The target is a SnoaL-like domain-containing protein from Rhizobiaceae, modelled with this sequence: MTDAQTIASHFIEALNDRDFDTLSRLVGEDVAFDSLTGERTLGAGALRSWVMNYFRHFDESFGDVVLMRDAAGERVAADTTARGTYRETMAGFPEASGQAYSIASVFVFEIEDGLIARLSHYRNSRLFERELAG

The starting binder is a nanobody (VHH) with this sequence: EVKLVESGGGLVQPGGSLRLSCAASGFTLRPLLMGWYRQTPGKQRDLVADILDNGRAKYGDSVKGRFTISRDNTKNTVYLQMNSLKPEDTAVYYCAAYVIGRSSKNYWGQGTQVTVSS

Here is the predicted structure of the unmutated complex.
Amino acid sequence: MTDAQTIASHFIEALNDRDFDTLSRLVGEDVAFDSLTGERTLGAGALRSWVMNYFRHFDESFGDVVLMRDAAGERVAADTTARGTYRETMAGFPEASGQAYSIASVFVFEIEDGLIARLSHYRNSRLFERELAG
Amino acid sequence: EVKLVESGGGLVQPGGSLRLSCAASGFTLRPLLMGWYRQTPGKQRDLVADILDNGRAKYGDSVKGRFTISRDNTKNTVYLQMNSLKPEDTAVYYCAAYVIGRSSKNYWGQGTQVTVSS
């Protein structure tokens, strides 16, 4: 496992444990985050706040994690299965009633100076919305 | 000069315990991450456990519940308490330290042998 893959692995495990303090330690101060909902945050604090709010709506964990990297080892992709329950209605999504879901979910990390400088979270949005509709 | 020195390896019976130590010196900045990897002949080094400077630990699946990693940031020392040892834990154990910076990289110790045999 490369150094960048190790950082990405810690990030995903911290998400699963709701360890927001660790998330902040793994990212650069000016980290850019492109969320699965299409929102972009800048800064470690904004990332933390967005992720905390996301988990209010979606009680979600990431499993079946496979890490992949570019040749330089500075870009890491995490192919995961996101499993969760939809417990509080989020704007732009169907009404929440505790729907269980399981869906492929991908993170891409860009490591700069040993910390996550950019993070993108991808999911098939049409499939996700169908899972949440019921 | 950056230096990682492992100690505490040896021969132990199945079900026994060992405690590994790794002292790090020569670092300008505290390592973000310190940890232990192990290697058997002909195989790649596998993560055993690592620990962030805030105390958060991560463990390999085969050692969860049996091994405990800890860290003393004032001494830049990482410890691995290995309980309920099995023959499959036999390996050379390497200390690693991950330092943030312009040329972020792992530093490695020389390794210490752990042998679990009846």
């Amino acid at each position: 496992m490369t150094d960048a893959q190790t950082i990405a692995s810690h990030f995903i495990e911290a998400l699963n444990d709701r360890d927001f303090d660790t998330l902040s330690r793994l990212v650069g101060e000016d980290v850019a985050f492109d969320s699965l909902t299409g929102e972009r945050t800048l800064g470690a604090g904004a990332l933390r706040s967005w992720v905390m709010n996301y988990f209010r709506h979606f009680d979600e964990s990431f499993g079946d994690v496979v890490l992949m990297r570019d040749a330089a080892g500075e870009r890491v992709a995490a192919d995961t299965t996101a499993r969760g329950t939809y417990r509080e209605t989020m704007a732009g999504f169907p009404e929440a009633s505790g729907q269980a879901y399981s869906i492929a979910s991908v993170f891409v990390f860009e490591i700069e100076d040993g910390l996550i400088a950019r993070l993108s979270h991808y999911r098939n949005s049409r499939l996700f919305e169908r899972e949440l509709a019921g | 000069e950056v230096k990682l020195v492992e100690s505490g390896g040896g021969l132990v019976q199945p079900g026994g315990s060992l405690r590994l130590s790794c002292a790090a010196s020569g670092f300008t900045l505290r390592p973000l991450l310190m940890g232990w990897y192990r290697q058997t002949p002909g195989k790649q080094r596998d993560l055993v456990a690592d620990i962030l400077d805030n105390g958060r630990a991560k463990y390999g699946d085969s050692v969860k519940g049996r091994f405990t990693i800890s860290r003393d940031n004032t001494k830049n020392t990482v410890y691995l308490q290995m309980n309920s040892l099995k023959p499959e834990d036999t390996a050379v154990y390497y200390c690693a330290a991950y330092v943030i910076g312009r040329s972020s990289k792992n530093y490695w110790g020389q390794g210490t042998q752990v042998t679990v045999s009846s």

Residues are numbered sequentially along each chain, not by an antibody scheme. The site lies mainly on the target's N-terminal helices. There the binder's CDR1 and CDR2 meet His10, and CDR2 also reaches Thr22, Arg25 and an acidic patch formed by Glu13, Asp17 and Asp19. CDR3 covers target Asp3 and Ile7, together with the stretch from Asp113 to Leu115. All structures and changes in binding described here come from computational prediction, not from measurement.

The first round changes binder Gly101 to His, at a CDR3 position that only grazes target Asp113 and Gly114. The His101 variant is predicted to bind far more weakly than the starting design. It has no reliably modelled pose on the target. Since the glycine offers little contact, the loop may depend on its small size or backbone flexibility.

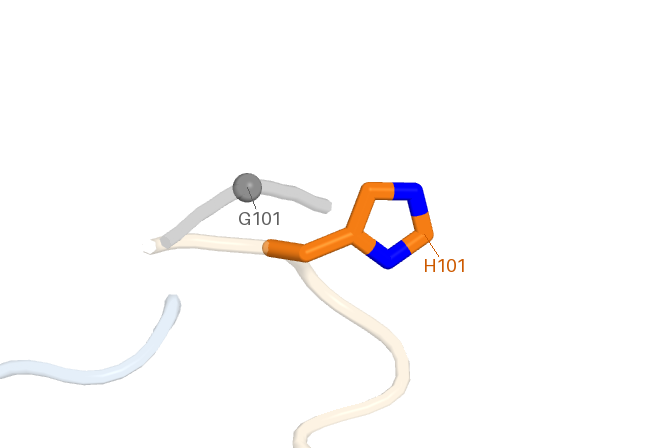
Gly101 to His, with no target residue near enough to draw; close-ups show the old side chain in gray, the new one in orange and target residues in blue. Only one of the repeated predictions is pictured each time, with dashes for its possible hydrogen bonds; the description keeps to bonds found in a majority of the models.

The second round changes binder Tyr98 to Arg. This CDR3 tyrosine rests against target Asp3, Ile7 and Gly114 and hydrogen-bonds to the Gly114 backbone. With arginine present, the binder's hold is predicted to loosen sharply. No dependable arrangement of the complex emerges, perhaps because a flexible, charged chain is a poor replacement for a ring beside the nonpolar Ile7.

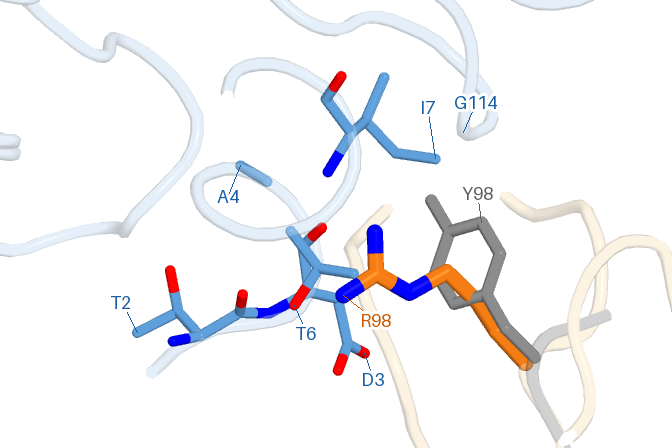
Tyr98 to Arg, overlaid on the earlier pose, with target Asp3, Ile7 and Gly114.

The third round changes the same Tyr98 to Trp, placing a larger ring against those target residues. After this substitution, the modelled complex stays about as stable as before, and the starting design remains the current lead. Tryptophan keeps all of the tyrosine's partners and the Gly114 hydrogen bond, suggesting that either aromatic donor can serve. Elsewhere, binder Lys58 gains a hydrogen bond to target Ser9, while binder Leu33 loses contact with His10.

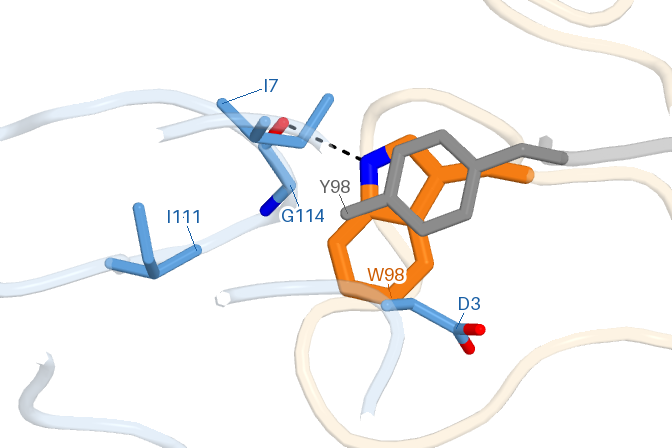
Tyr98 to Trp, with target Asp3, Ile7, Ile111 and Gly114.

The fourth round changes binder Gly101, at the fringe of target Asp113 and Gly114, to Arg. This variant is expected to show much weaker binding than the current lead. Although arginine could in principle pair with Asp113, the binder cannot be placed with confidence. As with histidine, a large side chain seems to suit this part of the loop badly.

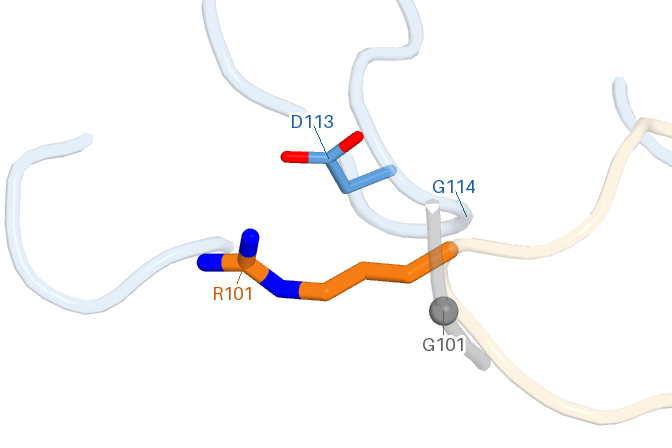
Gly101 to Arg, overlaid on the earlier pose, with target Asp113 and Gly114.

The fifth round changes binder Asn106 to Tyr. The CDR3 asparagine lies against target Asp3 and hydrogen-bonds to it through both side chain and backbone. Provided tyrosine is present, the predicted hold loosens greatly. The pose becomes uncertain, plausibly because the ring cannot reproduce the short polar contacts of an amide.

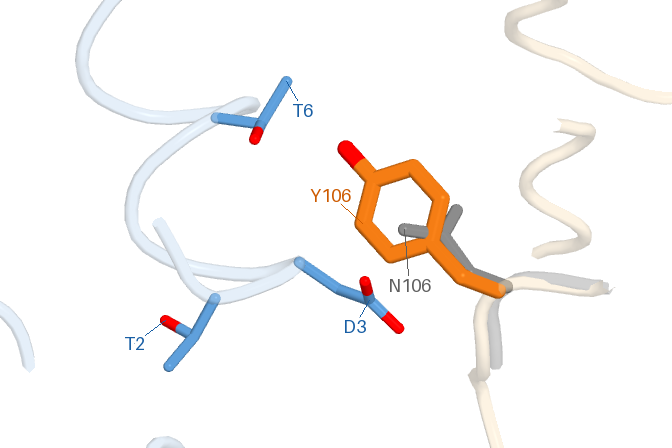
Asn106 to Tyr, overlaid on the earlier pose, with target Thr2, Asp3 and Thr6.

The sixth round changes binder Arg56 to Ser. From CDR2, the arginine forms salt bridges with target Asp17 and Asp19, touches Thr22 and hydrogen-bonds to the Glu13 backbone. Owing to this substitution, the complex is predicted to weaken severely. No credible binding geometry remains, and serine is probably too short, as well as lacking the charge, to engage the two carboxylates.

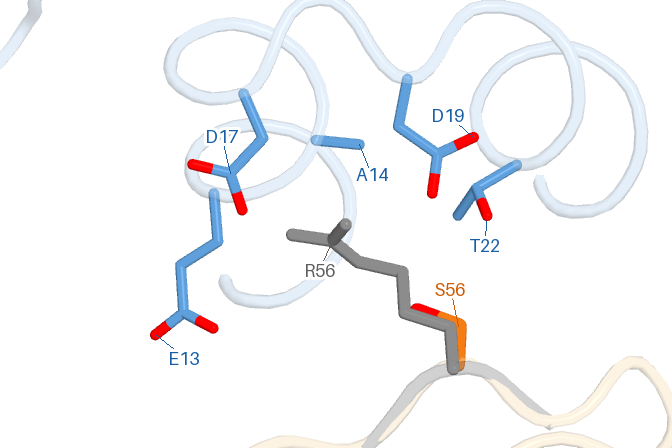
Arg56 to Ser, overlaid on the earlier pose, with target Glu13, Asp17, Asp19 and Thr22.

The seventh round changes binder Lys58 to Arg, where the CDR2 lysine leans on target His10 and Glu13. The Arg58 variant is predicted to bind more strongly, and it becomes the current lead. The arginine stays against His10, adds hydrogen bonds to Ser9 and His10, and forms a salt bridge with Glu13, although binder Arg56 loses its bond to the Glu13 backbone. The likely advantage is the broad guanidinium group, which can reach several partners along the helix at once.

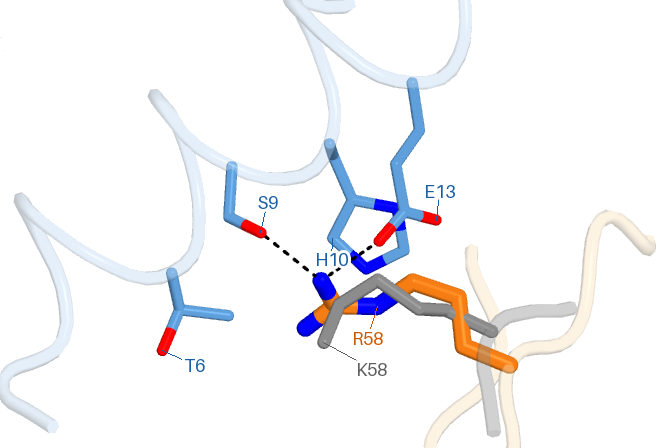
Lys58 to Arg, with target Ser9, His10 and Glu13.

The eighth round changes binder Leu33 to Thr and Arg56 to Tyr. In the current lead, the CDR1 leucine contacts target Thr6 and His10, and the arginine pairs with Asp17 and Asp19 beside Thr22. With both substitutions present, the binder's hold is expected to slacken drastically. The model yields no trustworthy pose. Losing the salt bridges could be enough, given the result with Ser56, so the effect of Thr33 is unknown.

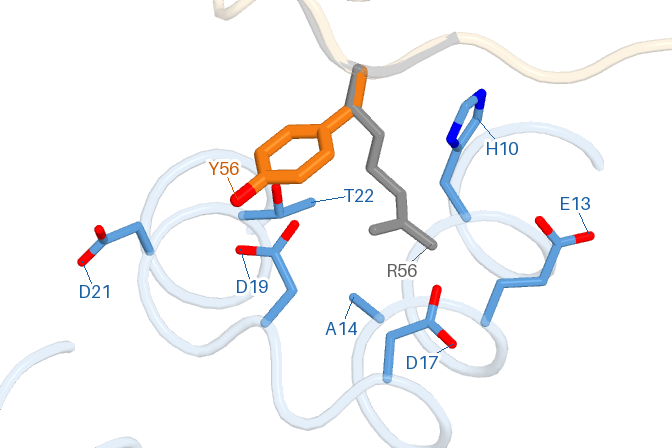
Arg56 to Tyr, overlaid on the earlier pose, with target Asp17, Asp19 and Thr22.

The ninth round changes binder Ser104 to Asn, replacing a CDR3 residue that hydrogen-bonds to the backbone of target Gly114. Owing to the asparagine, the modelled complex strengthens, and Asn104 joins Arg58 in the current lead. The new residue bonds to the backbones of target Gly73, Ile111 and Gly114 and sits against Ile111. Its longer reach, with both a donor and an acceptor, probably suits this cluster of main-chain groups.

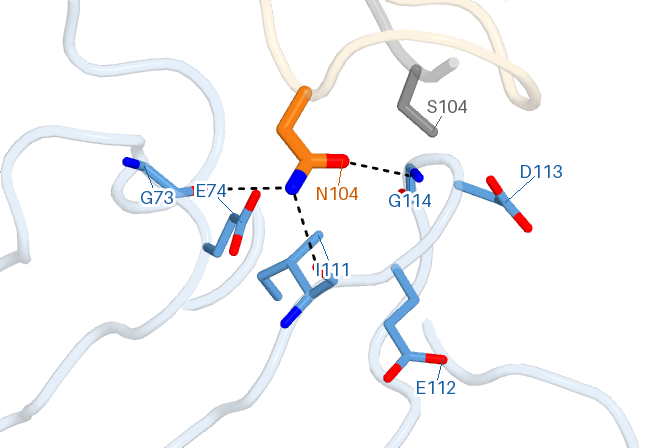
Ser104 to Asn, with the old binder overlaid on the new pose, beside target Gly73, Ile111 and Gly114.

The tenth round changes that backbone-binding Asn104 to Arg. The Arg104 variant is predicted to bind far less tightly than the current lead. It forms a salt bridge with target Glu74 but gives up the backbone bonds, and binder Asn106 loses its side-chain contacts with target Asp3. The new charge pair apparently cannot make up for the close fit of a compact polar residue.

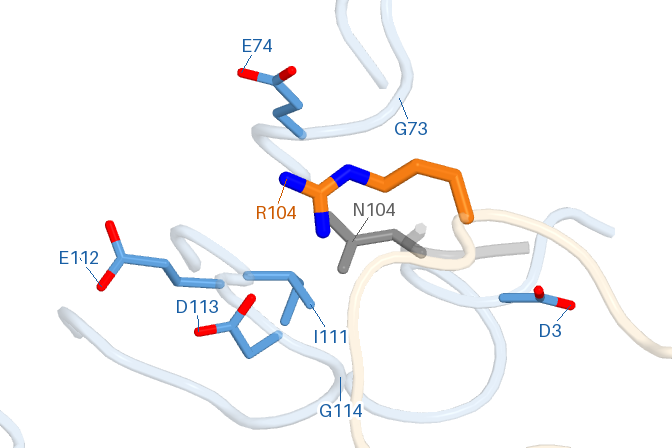
Asn104 to Arg, with target Gly73, Glu74, Ile111 and Gly114.

The eleventh round changes binder Asp53, the CDR2 salt-bridge partner of target Arg25, to Phe. Once phenylalanine is present, the computed hold loosens markedly. The binder has no well-defined placement, which suggests that Arg25 is better met by a negative charge than by a bulky nonpolar ring.

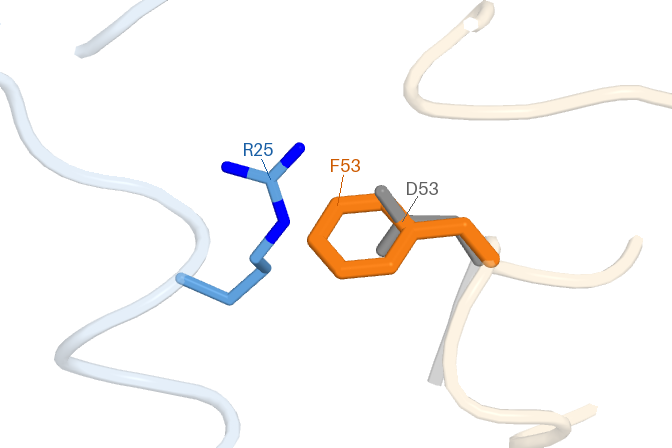
Asp53 to Phe, overlaid on the earlier pose, with target Arg25.

The twelfth round changes binder Arg56 to Leu and Arg102 to Asn. Arg56 here bridges target Asp17 and Asp19 and contacts Ala14 and Thr22, whereas Arg102 in CDR3 merely brushes Asp113. Under the two substitutions, the complex is expected to weaken greatly. Its geometry is again unresolved. The loss of charge at position 56 is the likelier cause, though this pair does not isolate it.

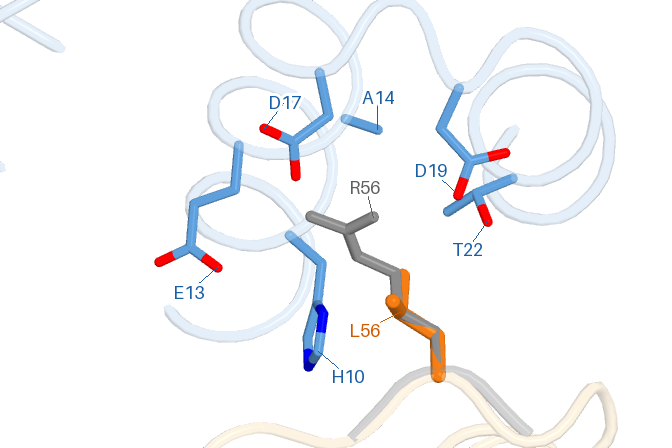
Arg56 to Leu, overlaid on the earlier pose, with target Ala14, Asp17, Asp19 and Thr22.

The thirteenth round changes only binder Arg102, with its glancing contact to target Asp113, to Thr. This variant is expected to bind on par with the current lead, which is retained. Threonine makes no consistent target contact. Binder Gly101 loses a backbone hydrogen bond that it makes to Asp113 in the current lead, and Asn104 loses its contacts with target Ile111, so these interactions, like the arginine itself, appear dispensable.

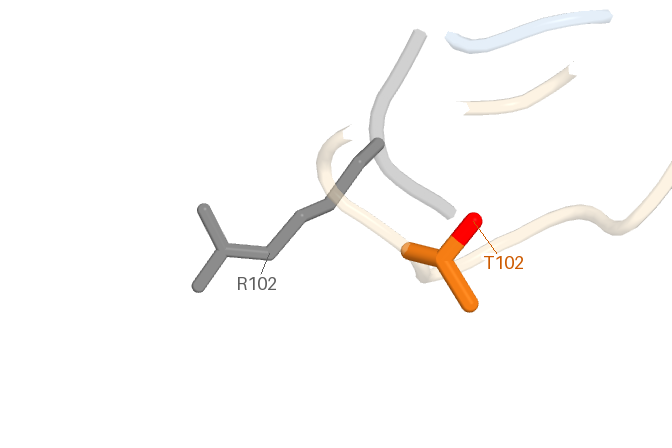
Arg102 to Thr, with the old binder overlaid on the new pose and no target residue near enough to draw.

The fourteenth round changes binder Ile100 to Val and Lys105 to Gln, both in CDR3. The isoleucine rests on target Leu115, and the lysine's backbone hydrogen-bonds to Asp3. Provided both substitutions are present, the binder's hold is predicted to tighten, and both pass into the current lead. Valine keeps the Leu115 contact, while glutamine lies against target Asp113 and Gly114. The Gly101 and Asn104 contacts lost in the previous round disappear here too. CDR3 may settle more comfortably along the target loop, but neither substitution can be credited alone.

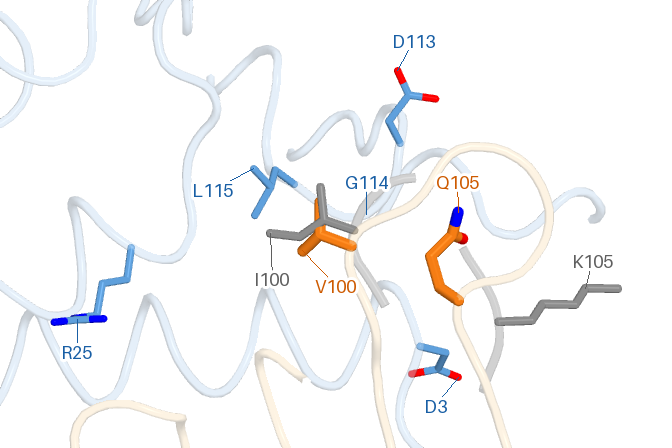
Ile100 to Val and Lys105 to Gln, with target Asp3, Asp113, Gly114 and Leu115.

The fifteenth round changes binder Tyr98 to Leu. The tyrosine now touches target Thr2, Ile7 and Gly114 and still bonds to the Gly114 backbone. Owing to the leucine, the predicted complex weakens substantially. Leucine contacts Asp3 and Ile7, but both it and binder Gln105 lack contact with Gly114. Nonpolar packing alone therefore seems insufficient here.

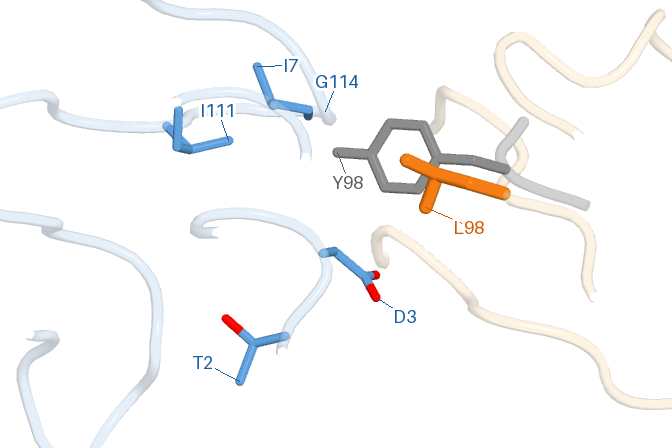
Tyr98 to Leu, with target Thr2, Asp3, Ile7 and Gly114.

The sixteenth round changes binder Asp50, a CDR2 residue hydrogen-bonded to target His10, to Thr. The Thr50 variant is expected to show far weaker binding than the current lead. Threonine still bonds to His10 and, like binder Leu33, gains contact with target Thr6. However, binder Arg58 loses its hydrogen bonds to Ser9 and His10, now simply resting against them, and Gln105 parts from target Gly114. The aspartate's charge may help to orient Arg58, a role that a hydroxyl would fill poorly.

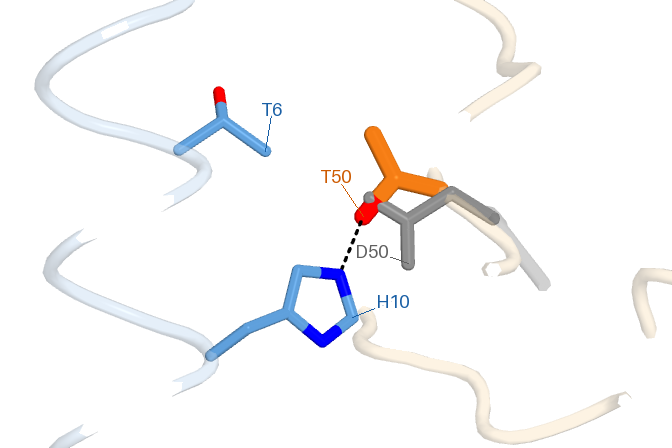
Asp50 to Thr, with target Thr6 and His10.

The seventeenth round changes binder Tyr98 to Asn, putting a small amide where the ring meets target Thr2, Ile7 and Gly114. With asparagine in place, the modelled hold loosens sharply. The new residue scarcely reaches Gly114, and binder Gln105 also loses that contact. Binder Gly101 and Asn104 regain their links to target Asp113 and Ile111, respectively, but these apparently cannot replace the ring's reach and surface.

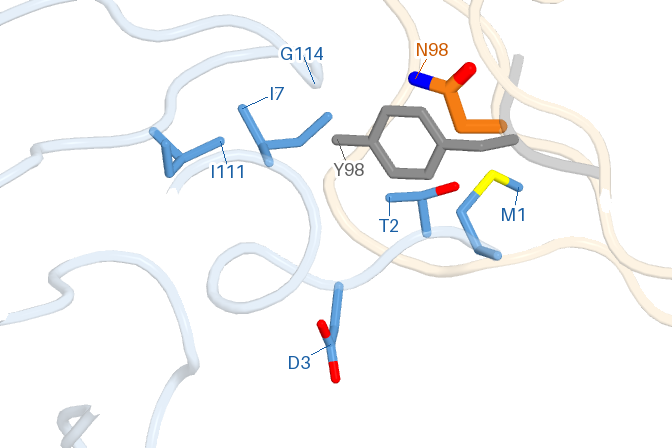
Tyr98 to Asn, with target Thr2, Ile7 and Gly114.

The eighteenth round changes binder Tyr98 to Phe and Gly101 to Pro. The tyrosine supplies the packing and Gly114 hydrogen bond already described, while the glycine only skims target Asp113. As a result of this pair, the complex is predicted to weaken greatly. Phenylalanine contacts target Asp3, Ile7 and Gly114 without the hydrogen bond, and proline stays at the edge of Asp113. Binder Val100 gains contact with Gly114 as Gln105 loses it, and Asn104 recovers target Ile111. The missing hydroxyl, a stiffened loop, or both could be responsible.

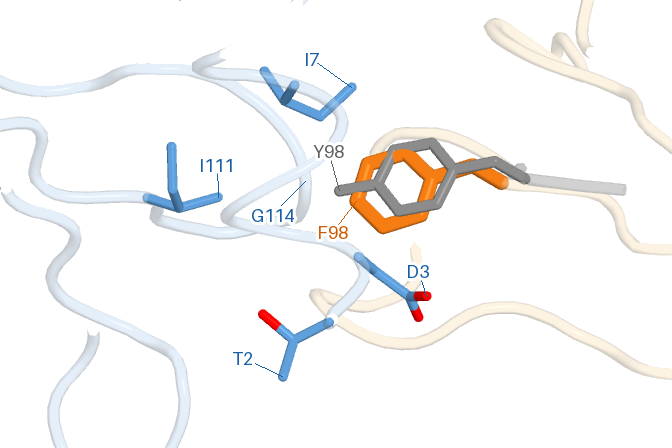
Tyr98 to Phe, with target Asp3, Ile7 and Gly114.

The best design of the series is that of the fourteenth round, which combines Lys58 to Arg, Ile100 to Val, Ser104 to Asn and Lys105 to Gln. Its interface is modelled with confidence, and its predicted binding is far better than that of the start. Its sequence is: EVKLVESGGGLVQPGGSLRLSCAASGFTLRPLLMGWYRQTPGKQRDLVADILDNGRARYGDSVKGRFTISRDNTKNTVYLQMNSLKPEDTAVYYCAAYVVGRSNQNYWGQGTQVTVSS

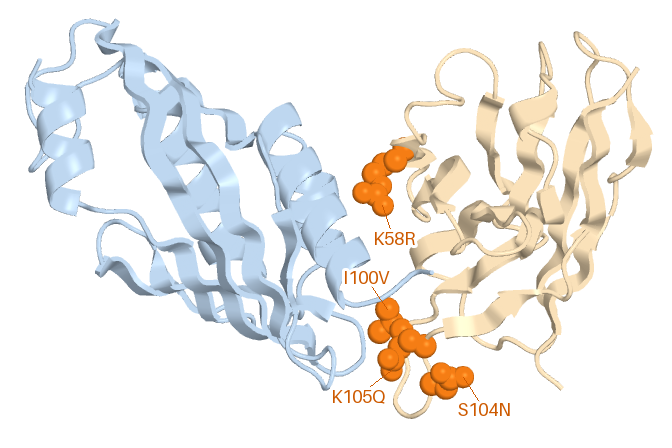
The whole final complex, with the target in pale blue, the binder in pale orange and the side chains that differ from the start as orange spheres.

Along the target's helices, the predictions favor a binder with complementary charges in CDR2. Arg56 meets target Asp17 and Asp19, Arg58 engages Ser9, His10 and Glu13, and Asp53 pairs with Arg25. Binder Asp50 bonds to target His10, against which the binder's Leu33 and Leu52 also lie.

In CDR3, they favor an aromatic hydrogen-bond donor at position 98, either Tyr or Trp, to cover target Ile7 and reach the Gly114 backbone. They also favor glycine at 101, Val100 together with Gln105, and asparagine at 104 and 106, although Asn104's contacts vary between models and are not among the steady ones of the final complex. Position 102 tolerates threonine. The predictions argue against neutralizing the charges at 50, 53 or 56, putting a nonaromatic residue at 98, and introducing bulky side chains at 101, 104 or 106.